# Fitting a minibinder to the PPC domain of AT-hook motif nuclear-localized protein 18

A phenylalanine near the start of the target chain sat ringed by side chains from two binder helices. It belonged to the PPC domain of AT-hook motif nuclear-localized protein 18 from Arabidopsis thaliana, and its partner was a 71-residue minibinder.

Target sequence: ANAFRCHVMEITNACDVMESLAVFARRRQRGVCVLTGNGAVTNVTVRQPGGGVVSLHGRFEILSLSGSFLPPPAPPAASGLKVYLAGGQGQVIGGSVVGPLTASSPVVVMAASFGNASYERLPLEEEEETEREID

Starting binder: MIYDFDEEQLKQLAALAKKVKENGKESSLTLTPKNEDEPLTITLDPNDESHRRYTRALLKMGKVYEEYENQ

Co-folded model of the target and the binder:
């Protein structure tokens, strides 16, 4: 549980990359750091740095995928993905993923996981565990 | 589908990626992921765009591991 581990995950076409990674972190009870993703996604909604939420219609190739997922008792807001996509003509579009990140090809994700003893092995404050269990 | 690799296997994968990047030639590594019973042969072909992305990802993962180990 303490060891650093490397994972290569293939997420099947039509599946939600966000949910797949959240489930992975929860089932393994490990923090997960996403380092890359390769493949295509469709109909992505992102929050851009200016705060706007933008829906990107159609299929986009992933240029970069990063983020982290923390298992309970961490709050859901502590988990998330940032994606940058090929927008054509050399343009890059993306931001923080809002909602599902639906694969439109097999998506290969490379991630690290660790059993952060400070977080998972700390006697998580009962108040924090109670609050996080409502996730 | 999920393949799990331990620290030693990551070192081997990162070395494979480094070799391919430095030589510009296809190279392979066979190992058994920790969650599997059968060997897996991993080939990185620098002429394949997906393989080039995998190569860069493995190099990045190796650096992340080095930072983790030095804590």
């Amino acid at each position: 549980a303490n060891a650093f581990r490397c994972h290569v995950m293939e997420i099947t076409n039509a599946c939600d990359v966000m949910e797949s990674l959240a489930v992975f972190a929860r089932r393994r009870q490990r923090g997960v750091c996403v380092l890359t993703g390769n493949g295509a996604v469709t109909n992505v909604t992102v929050r851009q740095p200016g705060g706007g939420v933008v829906s990107l219609h159609g299929r986009f190739e992933i240029l970069s995928l990063s983020g982290s997922f923390l298992p309970p008792p961490a709050p859901p807001a502590a988990s998330g993905l940032k994606v940058y996509l090929a927008g054509g003509q050399g343009q890059v579009i993306g931001g923080s993923v809002v909602g599902p990140l639906t694969a439109s090809s097999p998506v290969v994700v490379m991630a690290a996981s660790f059993g952060n003893a400070s977080y998972e092995r700390l006697p998580l404050e009962e108040e924090e565990e109670t609050e996080r269990e409502i996730d | 589908m999920i393949y799990d690799f331990d620290e030693e296997q990551l070192k081997q994968l990162a070395a494979l990626a480094k070799k391919v990047k430095e030589n510009g030639k296809e190279s392979s590594l066979t190992l058994t992921p920790k969650n599997e019973d059968e060997p897996l042969t991993i080939t990185l072909d620098p002429n394949d765009e997906s393989h080039r992305r995998y190569t860069r990802a493995l190099l990045k993962m190796g650096k992340v591991y080095e930072e983790y180990e030095n804590q």

Besides surrounding that residue, target Phe4, the binder paired its first strand with the target strand carrying Cys6, Val8 and Glu10. Its second helix crossed the target's sheet over Leu35, Asn38 and Met110.

All structures and effects on binding here were computed, not measured. Each mutant was built from the running best binder and compared with it, beginning with the starting design.

## Methionine 61 to phenylalanine

Binder Met61, in the second helix, nestled among target Phe4, Cys6, Leu35, Met110, Ala111 and Ala112. Phenylalanine was predicted to weaken binding greatly and was dropped. The mutant could not be placed reliably, perhaps because a rigid ring did not fit where a flexible chain had.

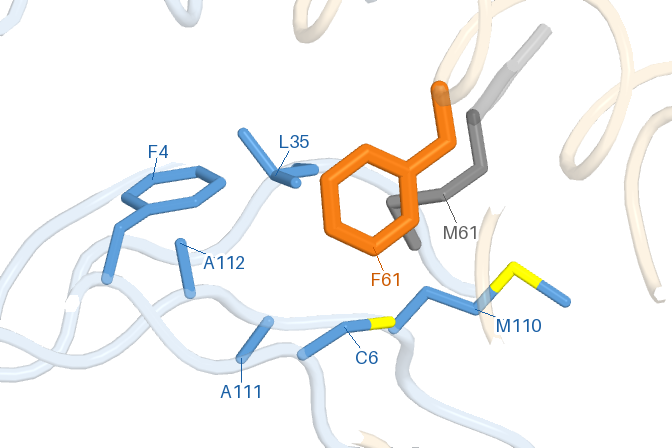
Methionine 61 to phenylalanine, with the old side chain gray, the new one orange and target residues, including Phe4, Leu35 and Met110, blue. Dashes in these pictures mark polar contacts in a single prediction; the text follows the consensus of the predictions, so the two can differ.

## Tyrosine 3 to glutamine and phenylalanine 5 to leucine

On the binder's first strand, Tyr3 and Phe5 formed backbone hydrogen bonds with target Val8 and Cys6, respectively, and rested against them. This pair of mutations was expected to reduce affinity sharply and was discarded. No dependable complex emerged. Losing both rings may have undermined the strand pairing, though neither mutation could be blamed alone.

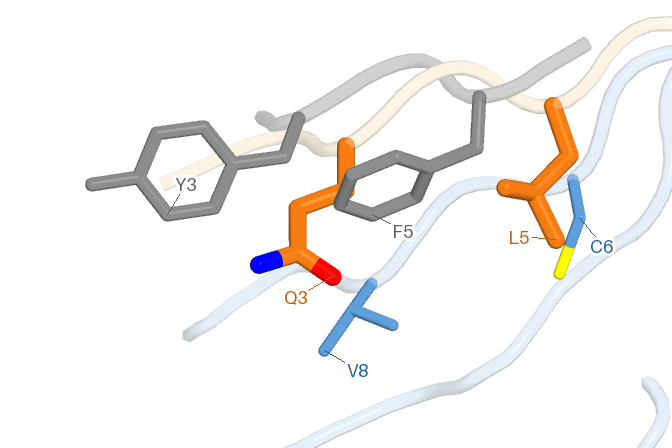
Tyrosine 3 to glutamine and phenylalanine 5 to leucine, beside target Cys6 and Val8.

## Tyrosine 3 to asparagine

Binder Tyr3 held target Val8 through both backbone and side chain. Asparagine was predicted to be deleterious, so tyrosine stayed. The backbone bond survived, but the short polar side chain lost the packing, which new contacts with the target's tail apparently could not replace.

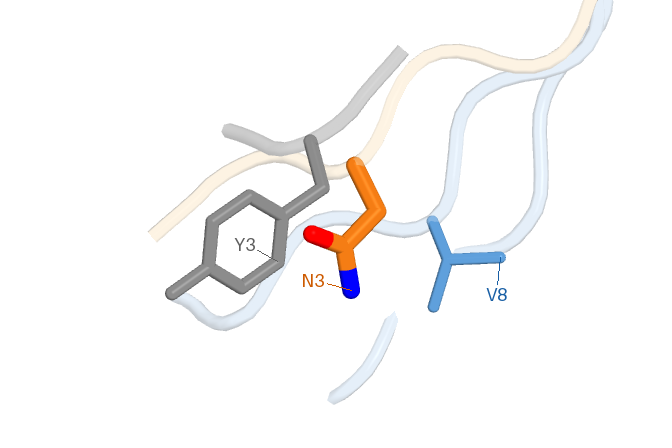
Tyrosine 3 to asparagine, next to target Val8.

## Tyrosine 3 to methionine and tyrosine 65 to leucine

Binder Tyr3 lay against target Val8, while Tyr65 in the second helix touched target Phe4. Predicted binding weakened, and the mutant was set aside. Both replacements kept those partners, but binder Phe5 lost target Val8, and binder Arg53 and Tyr54 lost target Asn38, which may explain the cost.

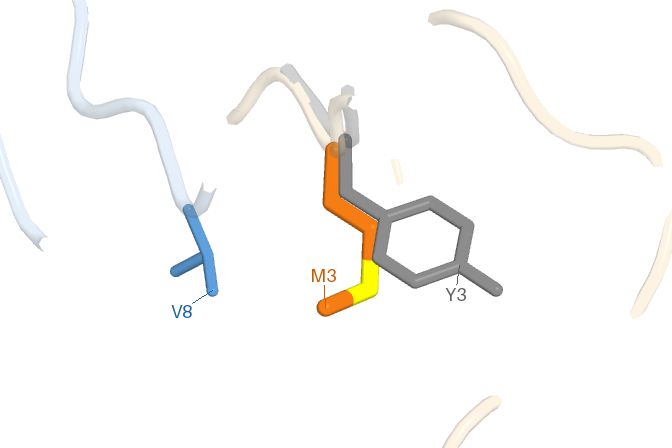
Tyrosine 3 to methionine, next to target Val8.

## Tyrosine 3 to valine and tyrosine 65 to leucine

The same binder tyrosines, covering target Val8 and Phe4, became valine and leucine. A large loss of affinity was expected, and the starting design remained the running best. Valine kept the backbone bond but no longer leaned on target Val8. Only position 3 differed from the previous mutant, suggesting that methionine's longer reach served better than valine's.

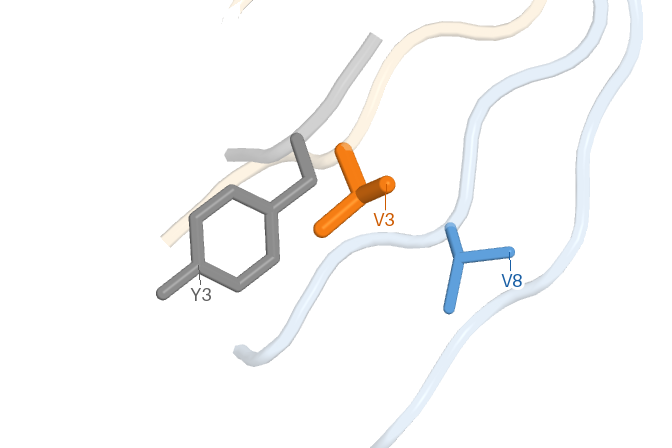
Tyrosine 3 to valine, next to target Val8.

## Phenylalanine 5 to methionine

The ring of binder Phe5 covered target Cys6 and Val8. Methionine was predicted to weaken binding and was not kept. It preserved both contacts and the backbone bond, so the ring's flat, rigid shape may have mattered beyond simple hydrophobicity.

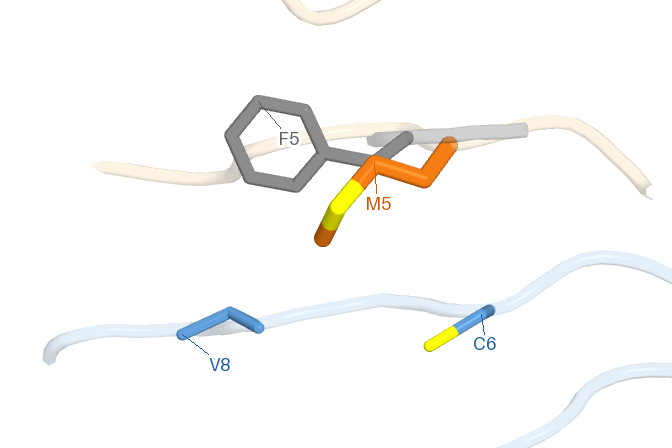
Phenylalanine 5 to methionine, with target Cys6 and Val8.

## Lysine 60 to valine

Binder Lys60 stretched from the second helix along target Leu35. Valine was predicted to be neutral, and lysine stayed. The new side chain met target Ile134 instead, while salt bridges formed with the target's acidic tail, possibly an even trade.

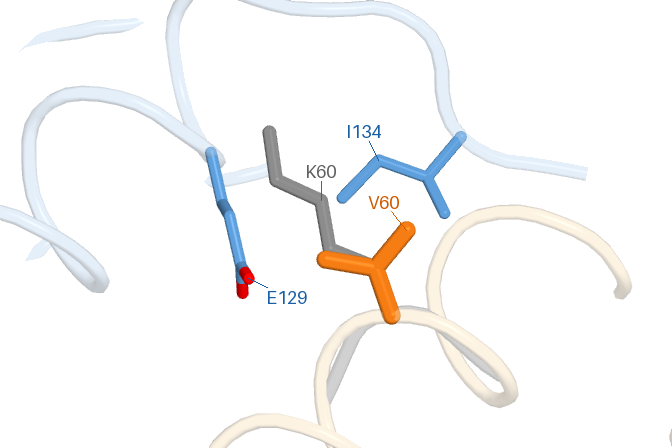
Lysine 60 to valine near target Glu129 and Ile134, with the old binder overlaid on the new pose.

## Arginine 53 to tyrosine and methionine 61 to isoleucine

In the second helix, binder Arg53 touched target Asn38 and hydrogen-bonded to the backbone of target Ile62, while binder Met61 filled the hydrophobic patch around target Met110. The combination was predicted to be strongly deleterious and was rejected. No trustworthy arrangement was found. The lost charge, the branched isoleucine or both could have been responsible.

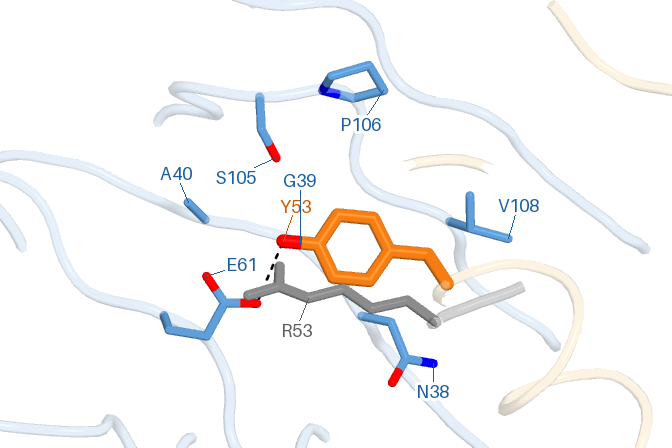
Arginine 53 to tyrosine near target Asn38, Glu61 and Val108, with the old binder overlaid on the new pose.

## Arginine 53 to lysine

Here binder Arg53, the neighbor of target Asn38 and Ile62, changed alone. Lysine was expected to enhance affinity, and this mutant became the running best. It hydrogen-bonded to target Asn38 and to the backbone of target Gly37, Ile62 and Leu63. Its compact ammonium group probably fitted among those oxygens better than arginine's broad, flat tip.

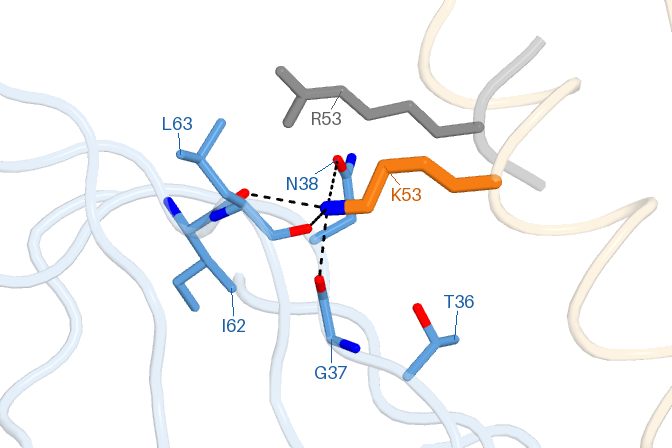
Arginine 53 to lysine, among target Gly37, Asn38, Ile62 and Leu63.

## Tyrosine 54 to methionine and tyrosine 65 to leucine

Binder Tyr54, also in the second helix, now hydrogen-bonded to target Asn38 and touched target Val108 and Met110, while binder Tyr65 met target Phe4. The pair was predicted to strengthen binding slightly, and both mutations were carried forward. Methionine retained target Met110 and leucine retained target Phe4, but hydrogen bonds around target Asn38 disappeared. Binder Met61 picked up target Ala112, though the contacts did not clearly explain the gain.

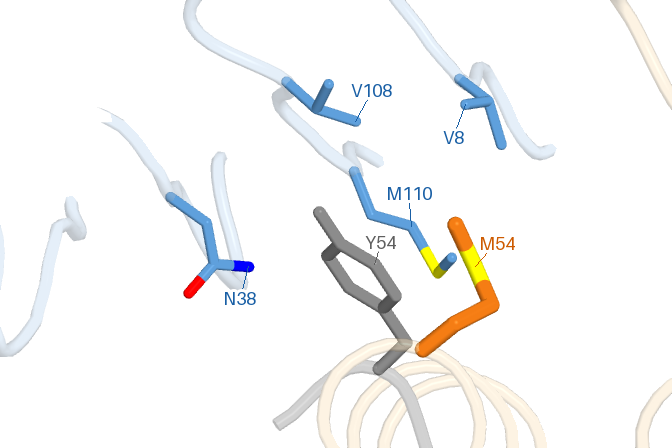
Tyrosine 54 to methionine, with target Asn38, Val108 and Met110.

## Glutamate 67 to lysine

Late in the second helix, binder Glu67 only grazed target Glu125. Reversing its charge left predicted affinity about the same, and glutamate was retained. Lysine found no lasting partner, as might be expected at the rim of an interface.

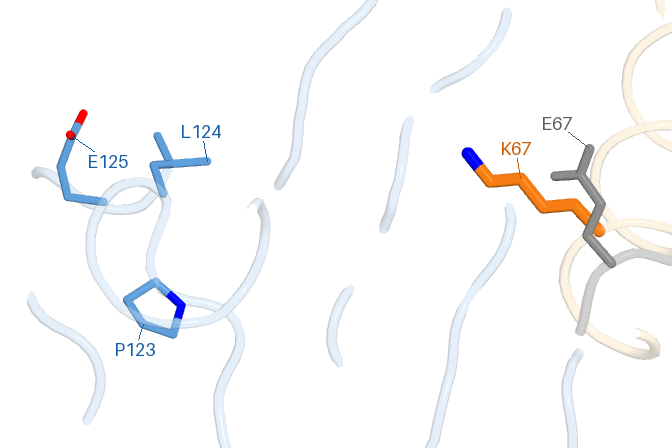
Glutamate 67 to lysine, near target Pro123, Leu124 and Glu125.

## Aspartate 4 to tryptophan and phenylalanine 5 to glutamate

On the first strand, binder Asp4 made a hydrogen bond to target His7 and a salt bridge to target Arg28, while binder Phe5 paired with target Cys6. These mutations were expected to reduce affinity severely and were dropped. The model gave no reliable placement, plausibly because one removed a charge pair and the other put a charge against a hydrophobic surface.

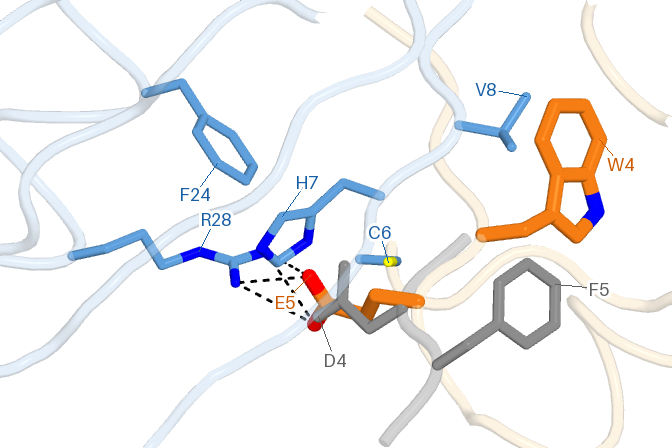
Aspartate 4 to tryptophan and phenylalanine 5 to glutamate, with target Cys6, His7 and Arg28.

## Serine 50 to valine and valine 64 to methionine

In the second helix, binder Ser50 had no stable partner, and binder Val64 touched target Phe4 and Leu35. The mutant was predicted to be beneficial and took over as the running best. Binder Val50 settled against target Asn38, Met64 spanned target Phe4 and Cys33, and Lys53 regained its bond to target Gly37. Better packing at both sites may have helped, but their contributions were not separated.

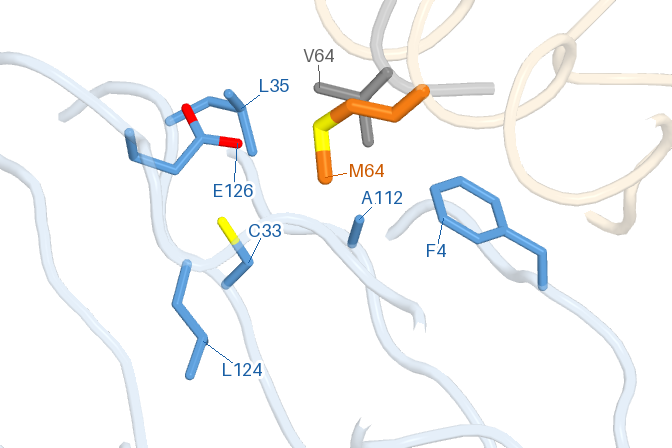
Valine 64 to methionine, with target Phe4, Cys33 and Leu35.

## Phenylalanine 5 to aspartate and glutamine 71 to tyrosine

Binder Phe5 still paired with target Cys6, whereas the binder's terminal Gln71 made no persistent contact. Much weaker binding was predicted, and neither mutation was kept. The binder's position became uncertain. Aspartate seemed the likelier cause, since every earlier mutant lacking that phenylalanine had also suffered.

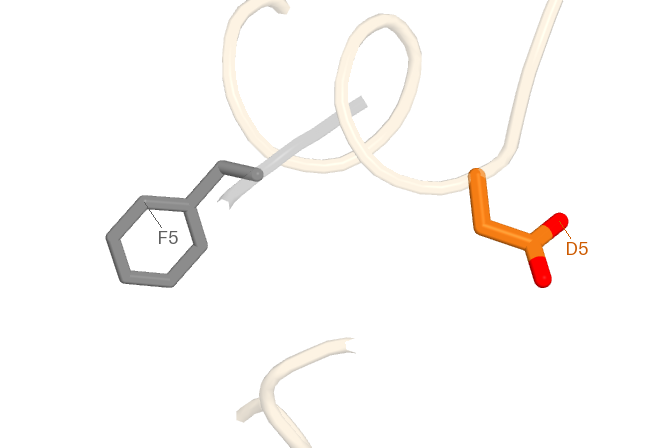
Phenylalanine 5 to aspartate, with the old binder overlaid on the new pose and no target residue close enough to draw.

## Leucine 58 to phenylalanine and lysine 60 to glutamate

Midway along the second helix, binder Leu58 touched target Met110, and binder Lys60 touched target Leu35. Together the mutations were predicted to be neutral, leaving the running best unchanged. Both contacts persisted and phenylalanine also reached target Cys6, but losses elsewhere may have offset that.

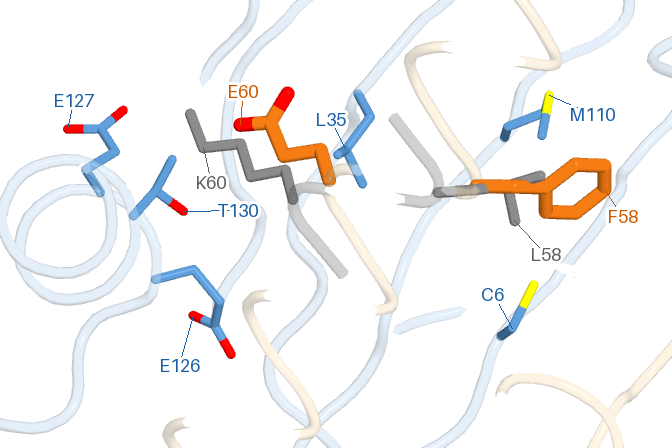
Leucine 58 to phenylalanine and lysine 60 to glutamate, with target Cys6, Leu35 and Met110.

## Alanine 57 to leucine

Binder Ala57 faced target Thr36 and Met110 from the second helix. Leucine was expected to reduce affinity greatly and was rejected. It touched the same residues, but binder Val50 lost target Asn38 and binder Tyr3 lost its packing with target Val8, suggesting that the extra bulk disturbed the fit.

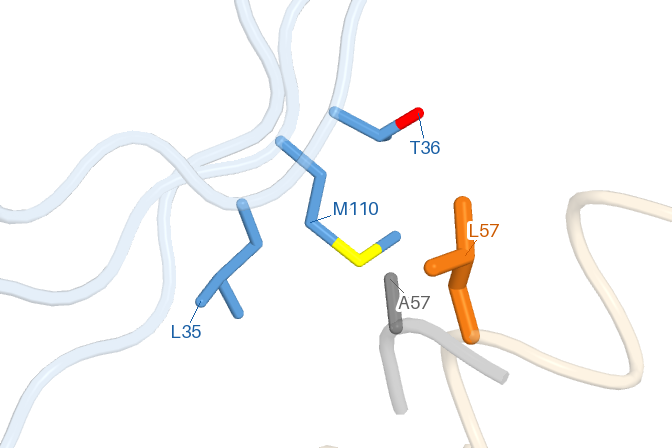
Alanine 57 to leucine, against target Leu35, Thr36 and Met110.

## Isoleucine 2 to phenylalanine and leucine 65 to tryptophan

Binder Ile2, on the first strand, sat against target Met9 and Phe24, and binder Leu65 against target Phe4. The pair was predicted to be deleterious and was discarded. Both rings kept those partners, but binder Asp4 switched its salt bridge from target Arg28 to Arg5, perhaps a sign of crowding.

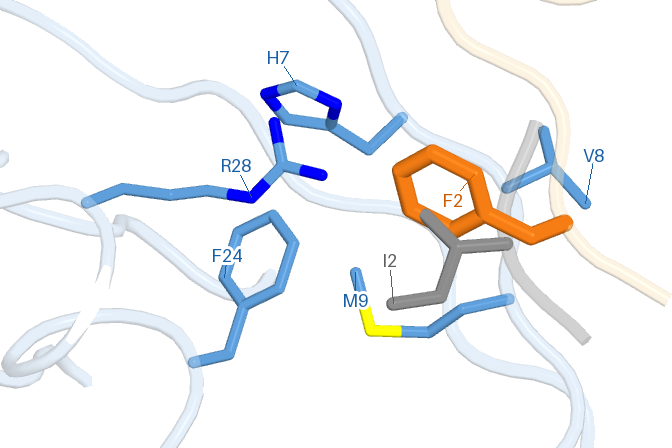
Isoleucine 2 to phenylalanine, with target Met9, Phe24 and Arg28.

## Alanine 57 to threonine

Binder Ala57, lying over target Thr36 and Met110, this time became threonine. Little change in affinity was expected, and alanine stayed. Threonine held both contacts, so the space apparently accepted a modest enlargement, though not one as large as leucine.

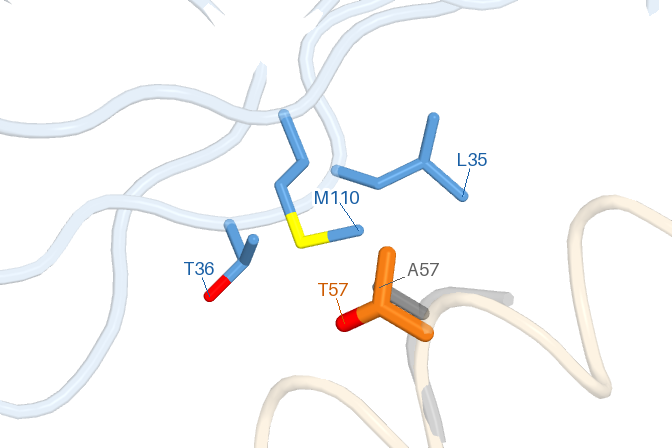
Alanine 57 to threonine, against target Leu35, Thr36 and Met110.

## The final design

The overall best combined serine 50 to valine, arginine 53 to lysine, tyrosine 54 to methionine, valine 64 to methionine and tyrosine 65 to leucine. It was predicted to bind far more strongly than the start, with a confidently modelled interface.

Final binder: MIYDFDEEQLKQLAALAKKVKENGKESSLTLTPKNEDEPLTITLDPNDEVHRKMTRALLKMGKMLEEYENQ

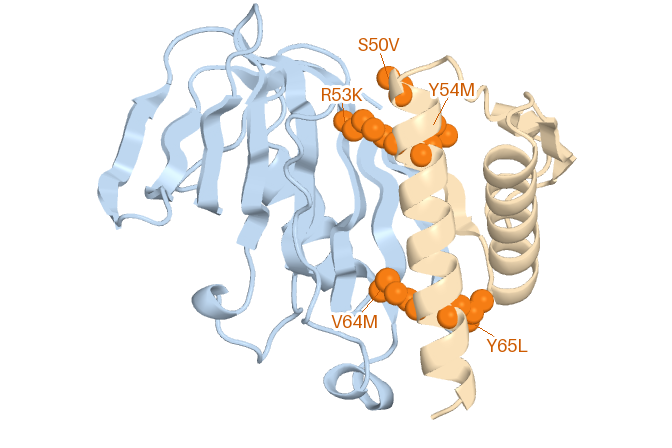
The final complex, with the target pale blue, the binder pale orange and side chains that differ from the start as orange spheres.

## What this target wanted

The predictions favored a binder strand paired with target Cys6, Val8 and Glu10, reinforced by aromatic rings at binder positions 3 and 5. In the best design, binder Ile2 met target Met9 and Phe24, and binder Asp4 paired with target Arg28.

Along the binder's second helix, they favored lysine at 53 for the target's backbone oxygens, a small residue at 57 and flexible methionine at 61. Nonpolar side chains at 50, 54, 64 and 65 did well in the pairs that were kept, the last two flanking target Phe4. Binder positions 60 and 67 tolerated even a reversed charge.

The predictions argued against replacing either strand ring, especially with short or polar side chains, against leucine-sized bulk at 57, and against a rigid ring at 61.